Shaping a minibinder against an ABM domain-containing protein

The target is an ABM domain-containing protein, or possibly one domain of it: MKIHLTVILKSKLDNIELFSSKLKDLVAQSTKELACLQYDLHQDKEDSSIFIFHETWKDKAGLDNHNQQTYIKEFFAAAKTLLEVEPIVYSTSRVE

The starting design is a 64-residue minibinder: SADEEFSYYMFFLAFMGKLIASGVATDAMIESLIDFLEDWQRKNPDSPKIQREAAAAIAKLRAQ

The predicted pose of the binder on its target:
């Protein structure tokens, strides 16, 4: 069963451009994974420190493989110092 | 340092905890996280931070 995630990230104010650059790199690498069906990055128009991912993964195994990638571990190591707060994660279903 | 690197791993693990609680991670992924935490404990017997935090995290993962 497909997995739909919405992930909300808030950068420290001094780090917005650096964090945005790292998120763009994350998109470029994540979208190469066959299990990645959607990996859209959005930035809030009122608070530019807020970034939102809309992700769709083929299944649990695909998402697990993604989270074991070296580039993901490297991203989280950097993100610890760049983020204002811990990521917020929603696992969602489409409402008809 | 080992404590600093462990703190980065614990930040990643907090994120993975959210995914596990939502039921979107496999049992194999949970076991892989536990194995990695145990390896940190074996390699750092003299770090009270690593011993305490890894043990708490392992217990939480096993309760899944």
């Amino acid at each position: 069963m497909k997995i739909h995630l919405t992930v909300i990230l808030k950068s420290k104010l001094d780090n917005i451009e650096l964090f945005s650059s790292k998120l763009k790199d994350l998109v470029a690498q994540s979208t190469k994974e066959l299990a990645c069906l959607q990996y859209d990055l959005h930035q809030d128009k009122e608070d530019s420190s807020i970034f939102i991912f809309h992700e769709t993964w083929k299944d649990k195994a695909g998402l697990d493989n993604h989270n074991q990638q070296t580039y993901i571990k490297e991203f989280f190591a950097a993100a610890k110092t760049l983020l204002e707060v811990e990521p917020i994660v929603y696992s969602t279903s489409r409402v008809e | 340092s080992a404590d600093e690197e462990f703190s980065y791993y614990m930040f990643f693990l907090a994120f993975m905890g959210k995914l596990i609680a939502s039921g979107v991670a496999t049992d194999a992924m949970i076991e892989s996280l536990i194995d990695f935490l145990e390896d940190w404990q074996r390699k750092n017997p003299d770090s009270p931070k690593i011993q305490r935090e890894a043990a708490a995290a392992i217990a939480k993962l096993r309760a899944q």

The site spans helices, strands and loops of the target. It mixes nonpolar residues, such as Ile3, Leu63, Phe76 and Val89, with polar ones, such as Asp64, Asn67 and Gln68. The binder meets it with its first two helices and the loop between them.

All structures and binding changes here come from computation, not experiment. Every swap is in the binder, and each design is compared with the baseline, the best design so far.

Q: Phe11 lies against the target's Phe76, Leu83 and their neighbors, while Phe12 touches the target's Asn67 and Phe76. What do Phe11Met and Phe12Ser do together?

A: Predicted binding is greatly reduced, and no reliable bound arrangement emerges. Removing both rings probably strips too much cover from the target's Phe76, though the pair's effects cannot be separated.

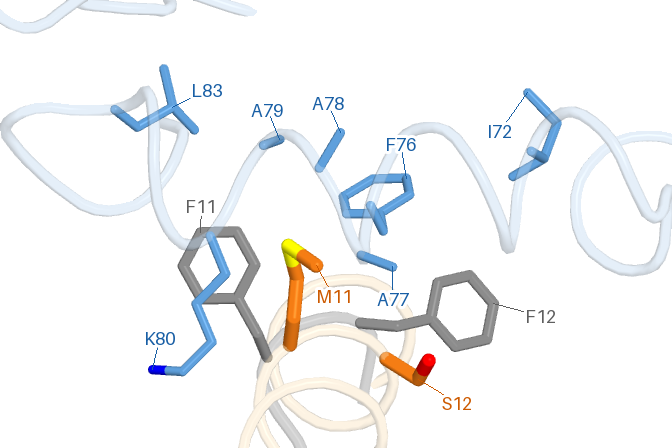
Phe11Met and Phe12Ser laid onto the earlier pose, with old side chains gray, new ones orange, and target residues such as Phe76 and Leu83 blue. The close-ups each come from a single predicted structure, whose polar contacts are dashed; only those that persist from model to model count as bonds in the text.

Q: Farther along the first helix, Phe15 contacts the target's Phe76, Pro87 and Val89. How does Phe15Val fare?

A: It is predicted to bind far more weakly, and its position on the target becomes uncertain. Valine is also nonpolar, but is probably too short to bridge the target's helix and strand.

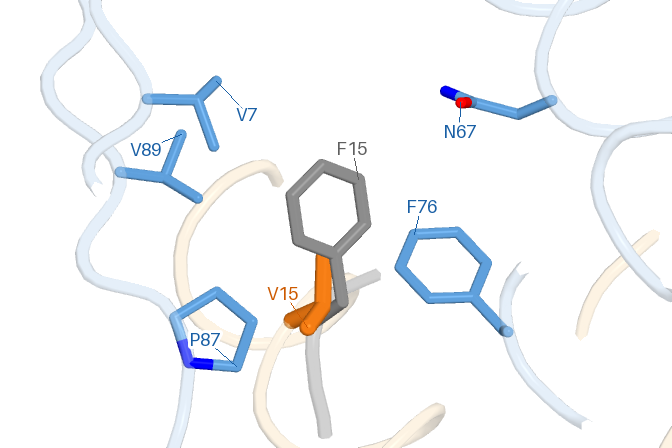
Phe15Val among target residues Val7, Phe76, Pro87 and Val89.

Q: In the binder's loop, Val24 rests on the target's Ile3 and Leu63, and Ala25 grazes its Lys60 and Asp64. What about Val24Trp with Ala25Gln?

A: The calculation strongly disfavors the pair and finds no convincing complex. Tryptophan may be too bulky for valine's space, although the glutamine could also contribute.

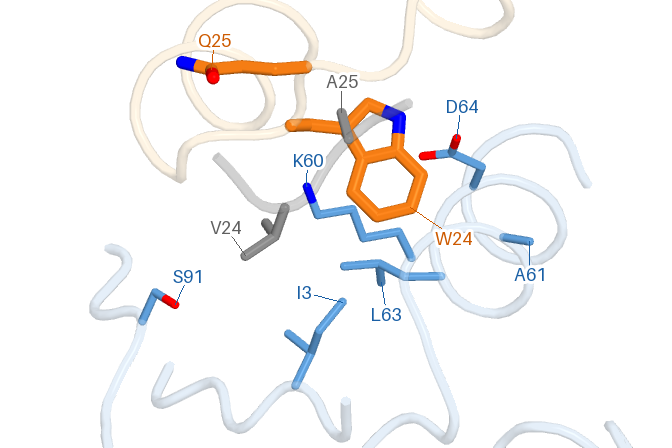
Val24Trp and Ala25Gln laid onto the earlier pose, near target residues Ile3, Lys60, Leu63 and Asp64.

Q: Phe12 touches the target's Asn67 and Phe76, while Phe36, on the second helix, has no lasting target contact. What follows from Phe12Trp and Phe36Glu?

A: Predicted binding is greatly improved, and both swaps enter the baseline. Trp12 hydrogen-bonds to the backbone of the target's Asn67 and lies against its Gln68, Lys73 and Phe76. Glu36 forms a salt bridge with that same Lys73. Elsewhere, binder Lys18 gains a salt bridge to target Glu86, and binder Phe11 leaves target Pro87. A ring that donates a hydrogen bond and a new charge pair could each explain part of the gain.

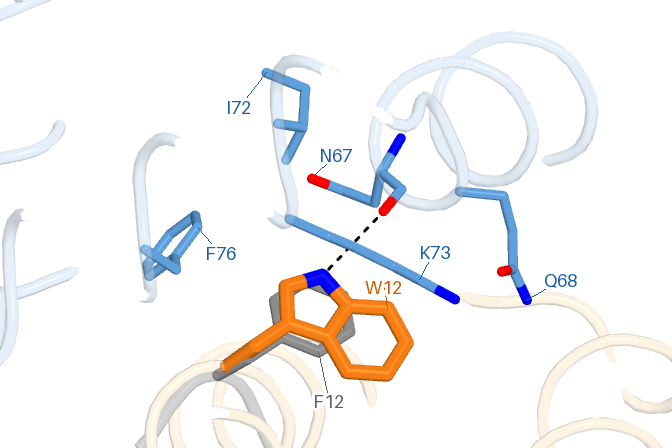
Phe12Trp beside target residues Asn67, Gln68, Lys73 and Phe76.

Q: Trp12 now combines ring packing with a hydrogen bond to the target's backbone. What happens with Trp12Tyr?

A: Predicted binding is essentially unchanged, and the baseline keeps tryptophan. Tyr12 no longer touches the target's Gln68, but retains the bond to Asn67 and the contacts with Lys73 and Phe76. Its hydroxyl apparently stands in for tryptophan's ring NH.

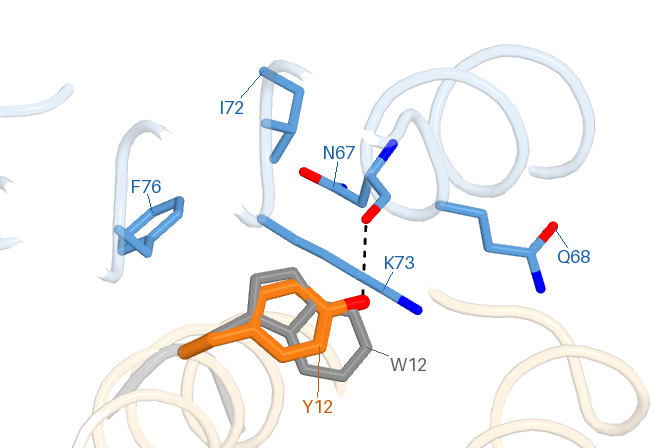
Trp12Tyr with target residues Asn67, Lys73 and Phe76.

Q: Ala25 skims the target's Lys60 and Asp64, and Met29, on the second helix, leans on the target's Asp64 and Gln68. How do Ala25Val and Met29Phe compare?

A: The predicted effect is positive, and both swaps are carried forward. Each new residue keeps its predecessor's partners, while binder Leu19 shifts from target Leu5 to Val89. A rigid ring may pack better than flexible methionine, but the contacts do not show which swap helps.

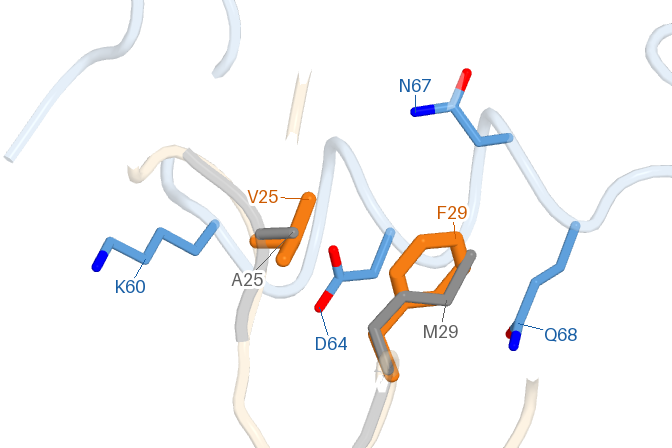
Met29Phe and Ala25Val near target residues Lys60, Asp64 and Gln68.

Q: Trp12 still bonds to the target's Asn67 and covers its Lys73 and Phe76. What does Trp12Ile do?

A: It is predicted to weaken binding sharply, leaving no dependable pose. Isoleucine has neither a flat ring nor a side-chain hydrogen-bond donor, which suggests that being nonpolar is not enough here.

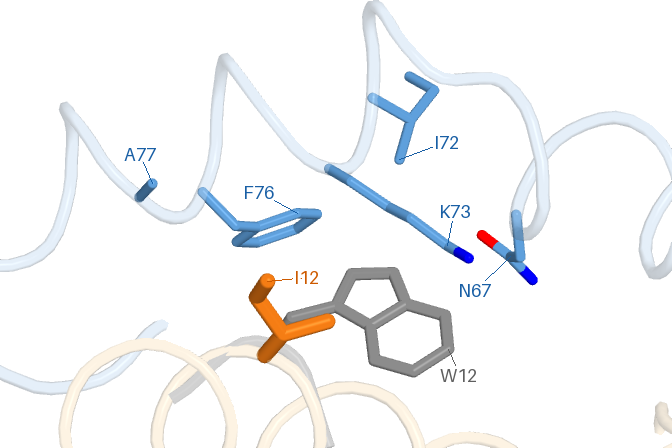
Trp12Ile facing target residues Asn67, Lys73 and Phe76.

Q: Val25 sits at the edge of the target's Lys60 and Asp64, and Phe29 rests on its Asp64 and Gln68. What comes of Val25Asp with Phe29Asn?

A: Predicted binding is much reduced, and the binder cannot be placed with confidence. A negative charge near the target's Asp64, the loss of the ring's broad surface, or both may be responsible.

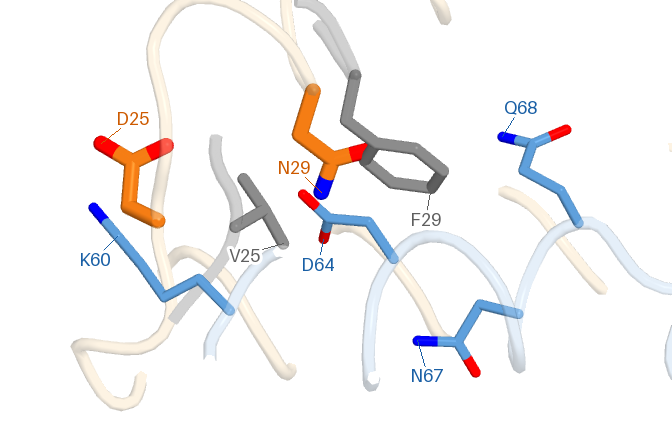
Phe29Asn and Val25Asp beside target residues Lys60, Asp64 and Gln68.

Q: Lys18, on the first helix, pairs with the target's Glu86 and touches its Val89. Thr26, in the loop, contacts the target's Lys60 and hydrogen-bonds to its Asp64 through both backbone and side chain. What about Lys18Tyr and Thr26Asp?

A: The predicted effect is strongly negative. Tyr18 still touches target Val89 but cannot form the salt bridge, and Asp26 trades the hydrogen bonds for a like charge beside target Asp64. Both changes plausibly cost more than binder Leu19 recovers by touching target Leu5 again.

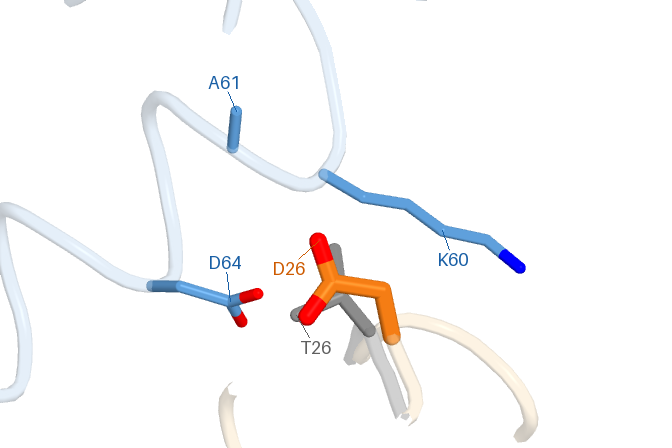
Thr26Asp with target residues Lys60, Ala61 and Asp64.

Q: Trp12 hydrogen-bonds to the target's Asn67, and Thr26 to its Asp64. How does a design with Trp12Phe and Thr26Ser do?

A: It is predicted to bind more weakly. Phe12 stays against the target's Lys73 and Phe76 but lacks the bond to Asn67. Ser26 keeps a hydrogen bond to target Asp64 while losing threonine's backbone bond and packing. A baseline hydrogen bond from binder Ser32 to target Gln68 also disappears. These small losses probably add up.

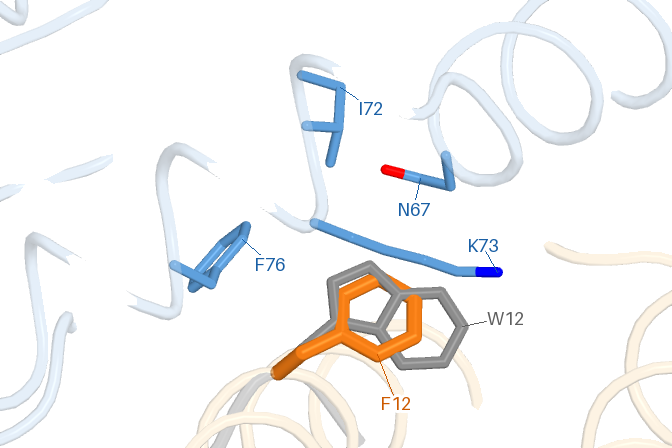
Trp12Phe among target residues Asn67, Ile72, Lys73 and Phe76.

Q: Ser7, early in the first helix, only brushes the target's Lys80, while Phe29 covers its Asp64 and Gln68. What is the effect of Ser7Tyr with Phe29Arg?

A: The pair is heavily disfavored by the calculation, even though Tyr7 hydrogen-bonds to target Lys80. Arg29 keeps the ring's partners but forms no salt bridge with target Asp64. The cost may lie elsewhere, since binder Ser32, Phe15 and Leu19 lose their contacts with target Gln68, Val7 and Val89, respectively.

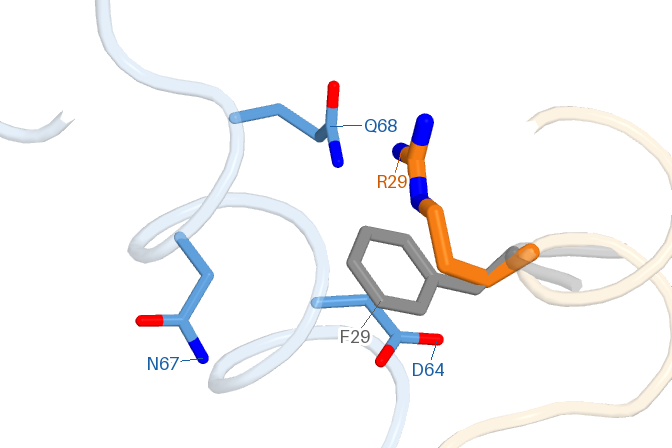
Phe29Arg near target residues Asp64, Asn67 and Gln68.

Q: Met16, on the first helix, lies against the target's Asn67. What does Met16Asn do?

A: Predicted binding stays about the same, so methionine remains. Asn16 hardly reaches target Asn67, but binder Trp12 now rests against that residue, and binder Leu19 moves from target Val89 to Leu5. Methionine's contact seems either minor or easily replaced.

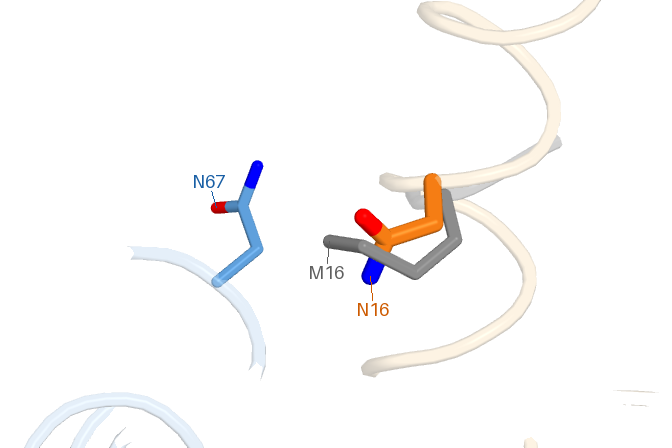
Met16Asn next to target residue Asn67.

Q: Phe11 nestles among the target's Phe76, Ala79, Lys80 and Leu83, and Lys18 pairs with its Glu86. How do Phe11Met and Lys18Arg fare?

A: They are predicted to weaken binding greatly. Met11 loses the target's Ala79 and Leu83, while Arg18 loses the salt bridge and only grazes target Val89. Each swap preserves chemical class, so shape and reach probably matter at one or both positions.

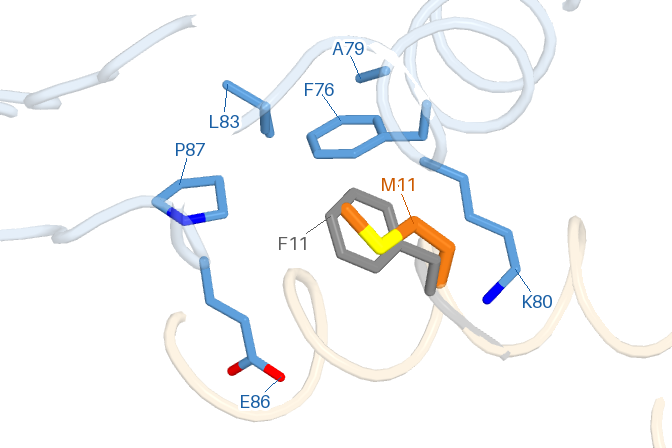
Phe11Met among target residues Phe76, Ala79, Lys80 and Leu83.

Q: Phe11 occupies that same patch, and Ser32, on the second helix, hydrogen-bonds to the target's Gln68. What happens with Phe11Ile and Ser32Gln?

A: Predicted binding is severely reduced, with no trustworthy complex to inspect. Isoleucine may not fill the ring's space, and glutamine may be too long to reproduce serine's bond.

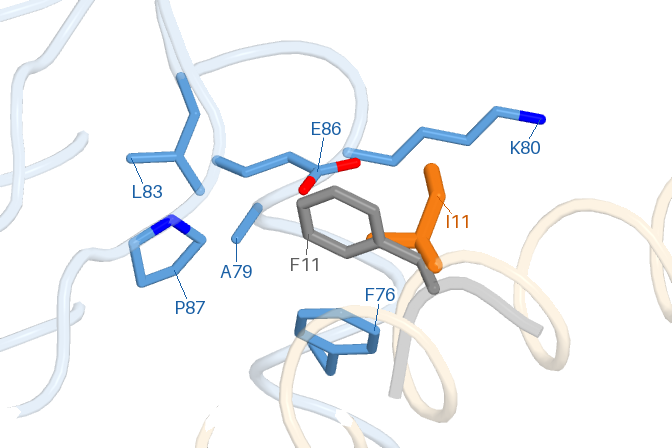
Phe11Ile with target residues Phe76, Ala79, Lys80 and Leu83.

Q: Ser22, at the end of the first helix, makes only glancing contact with the target's Ser91. What about Ser22Lys?

A: This design is predicted to bind more tightly and becomes the baseline. Lys22 lies along the target's Val89 and Ser91, while binder Leu19 eases off Val89. No salt bridge appears, so the benefit likely comes from the long side chain reaching the strand.

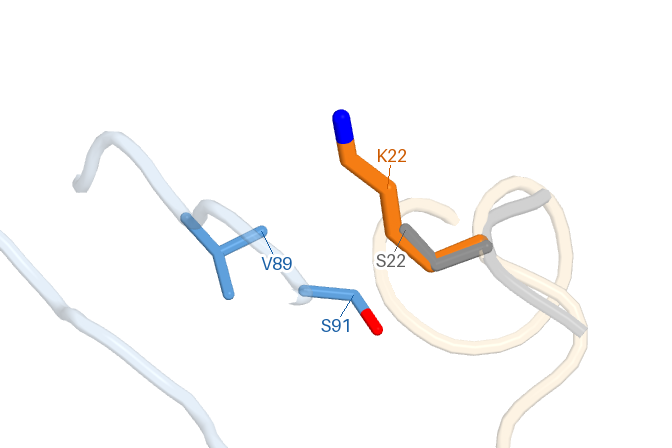
Ser22Lys beside target residues Val89 and Ser91.

Q: Ser7 is just within reach of the target's Lys80, and Trp12 engages its Asn67, Lys73 and Phe76. What do Ser7Asp and Trp12Asn bring?

A: The predicted effect is large and negative. Asp7 remains peripheral, and Asn12 keeps only the contact with target Phe76. Binder Phe15 also loses target Val7. Asparagine can donate a hydrogen bond, but is probably too short to do tryptophan's job.

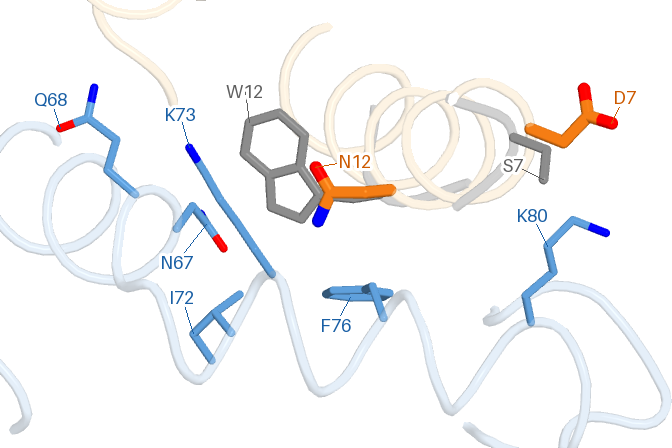
Trp12Asn and Ser7Asp near target residues Asn67, Lys73, Phe76 and Lys80.

Q: With Ser7 near the target's Lys80 and Phe29 on its Asp64 and Gln68, how does Ser7Asp combine with Phe29Arg?

A: The calculation disfavors this design. Both positions keep their partners, but binder Phe15 loses target Val7, Ser32 its bond to target Gln68, and Glu36 its salt bridge to target Lys73. Arginine may unsettle the second helix, although it is not tested alone.

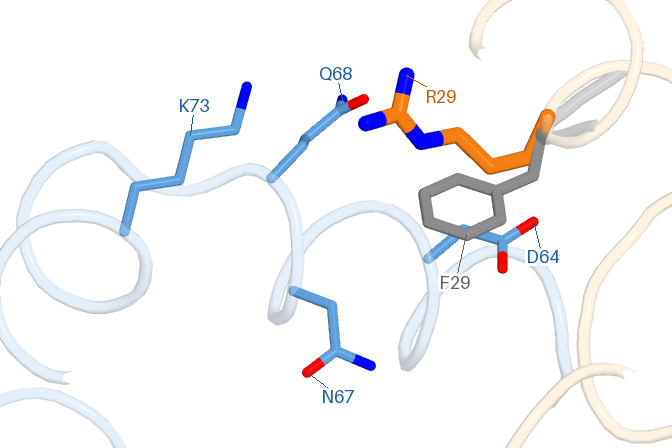
Phe29Arg with target residues Asp64, Gln68 and Lys73.

Q: Tyr9, on the first helix, lightly touches the target's Lys73, while Phe29 again rests on its Asp64 and Gln68. What follows from Tyr9Asp with Phe29Arg?

A: The design is predicted to bind much more weakly. Asp9 makes no consistent target contact, and Arg29 keeps the ring's neighbors. Binder Phe15 and Ser32 lose target Val7 and Gln68, as in every Arg29 design. That pattern points toward arginine, but the contacts do not explain the size of this drop.

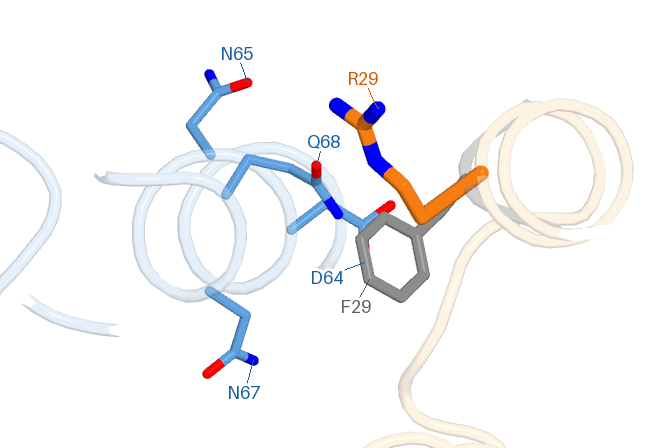
Phe29Arg beside target residues Asp64, Asn65, Asn67 and Gln68.

Q: Met16 contacts the target's Asn67, and Leu19, a helical turn away, sits loosely by the target's Leu5, Asn67 and Val89. What do Met16Tyr and Leu19Phe do?

A: Predicted binding is greatly reduced. Yet Tyr16 adds a hydrogen bond to target Asp64, Phe19 presses against leucine's loose neighbors, and binder Lys18 bonds to the backbone of target Pro87. These contacts do not account for the result, though crowding by the larger rings is possible.

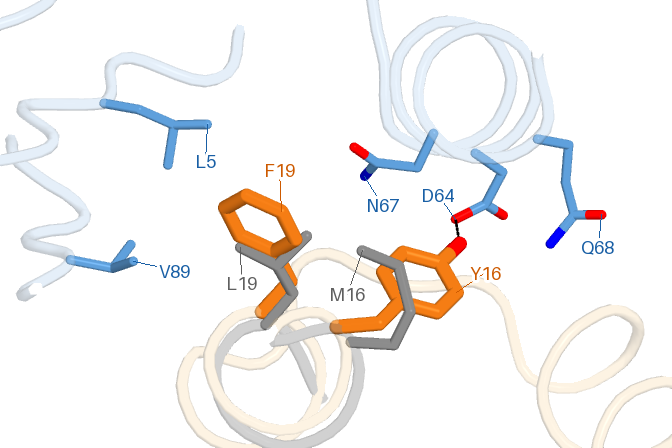
Leu19Phe and Met16Tyr among target residues Leu5, Asp64, Asn67 and Val89.

The best design in the series carries Phe12Trp, Ser22Lys, Ala25Val, Met29Phe and Phe36Glu. It has a confidently modelled interface and is predicted to bind far more tightly than the start.

Its sequence is: SADEEFSYYMFWLAFMGKLIAKGVVTDAFIESLIDELEDWQRKNPDSPKIQREAAAAIAKLRAQ

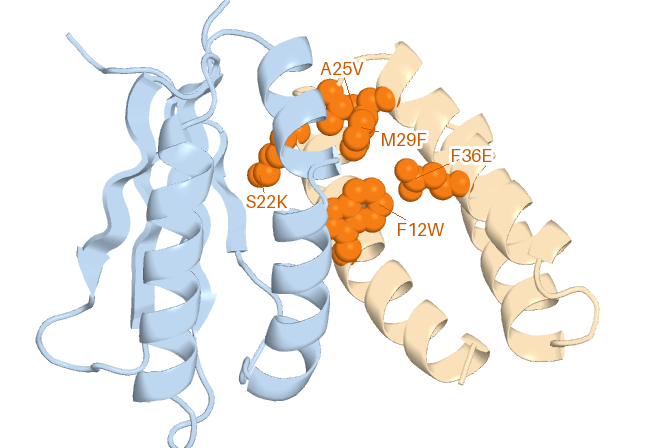
The whole final complex, with the target pale blue, the binder pale orange, and side chains that differ from the start as orange spheres.

Against this target, the predictions favor a cluster of aromatic binder residues around the target's Phe76. That means phenylalanine at positions 11 and 15, and tryptophan or tyrosine at 12, where the side chain can also hydrogen-bond to the backbone of target Asn67. Single swaps support the choices at 12 and 15, while position 11 changes only in pairs.

Around that cluster, the favored designs match binder Lys18 with target Glu86 and binder Glu36 with target Lys73, and extend Lys22 over the target's Val89 and Ser91. In the loop they keep a compact Val24 against the target's Ile3 and Leu63, and Thr26 bonded to its Asp64. On the second helix, Phe29 and Ser32 meet the target's Gln68. Apart from Lys22, these preferences rest on paired swaps. Position 16 accepts either methionine or asparagine.

The predictions argue against small or nonaromatic residues in the cluster, acidic residues near the target's Asp64, and arginine or asparagine at binder position 29. They also disfavor the designs with a large ring at 24, or at 16 and 19 together, where added contacts come with weaker predicted binding.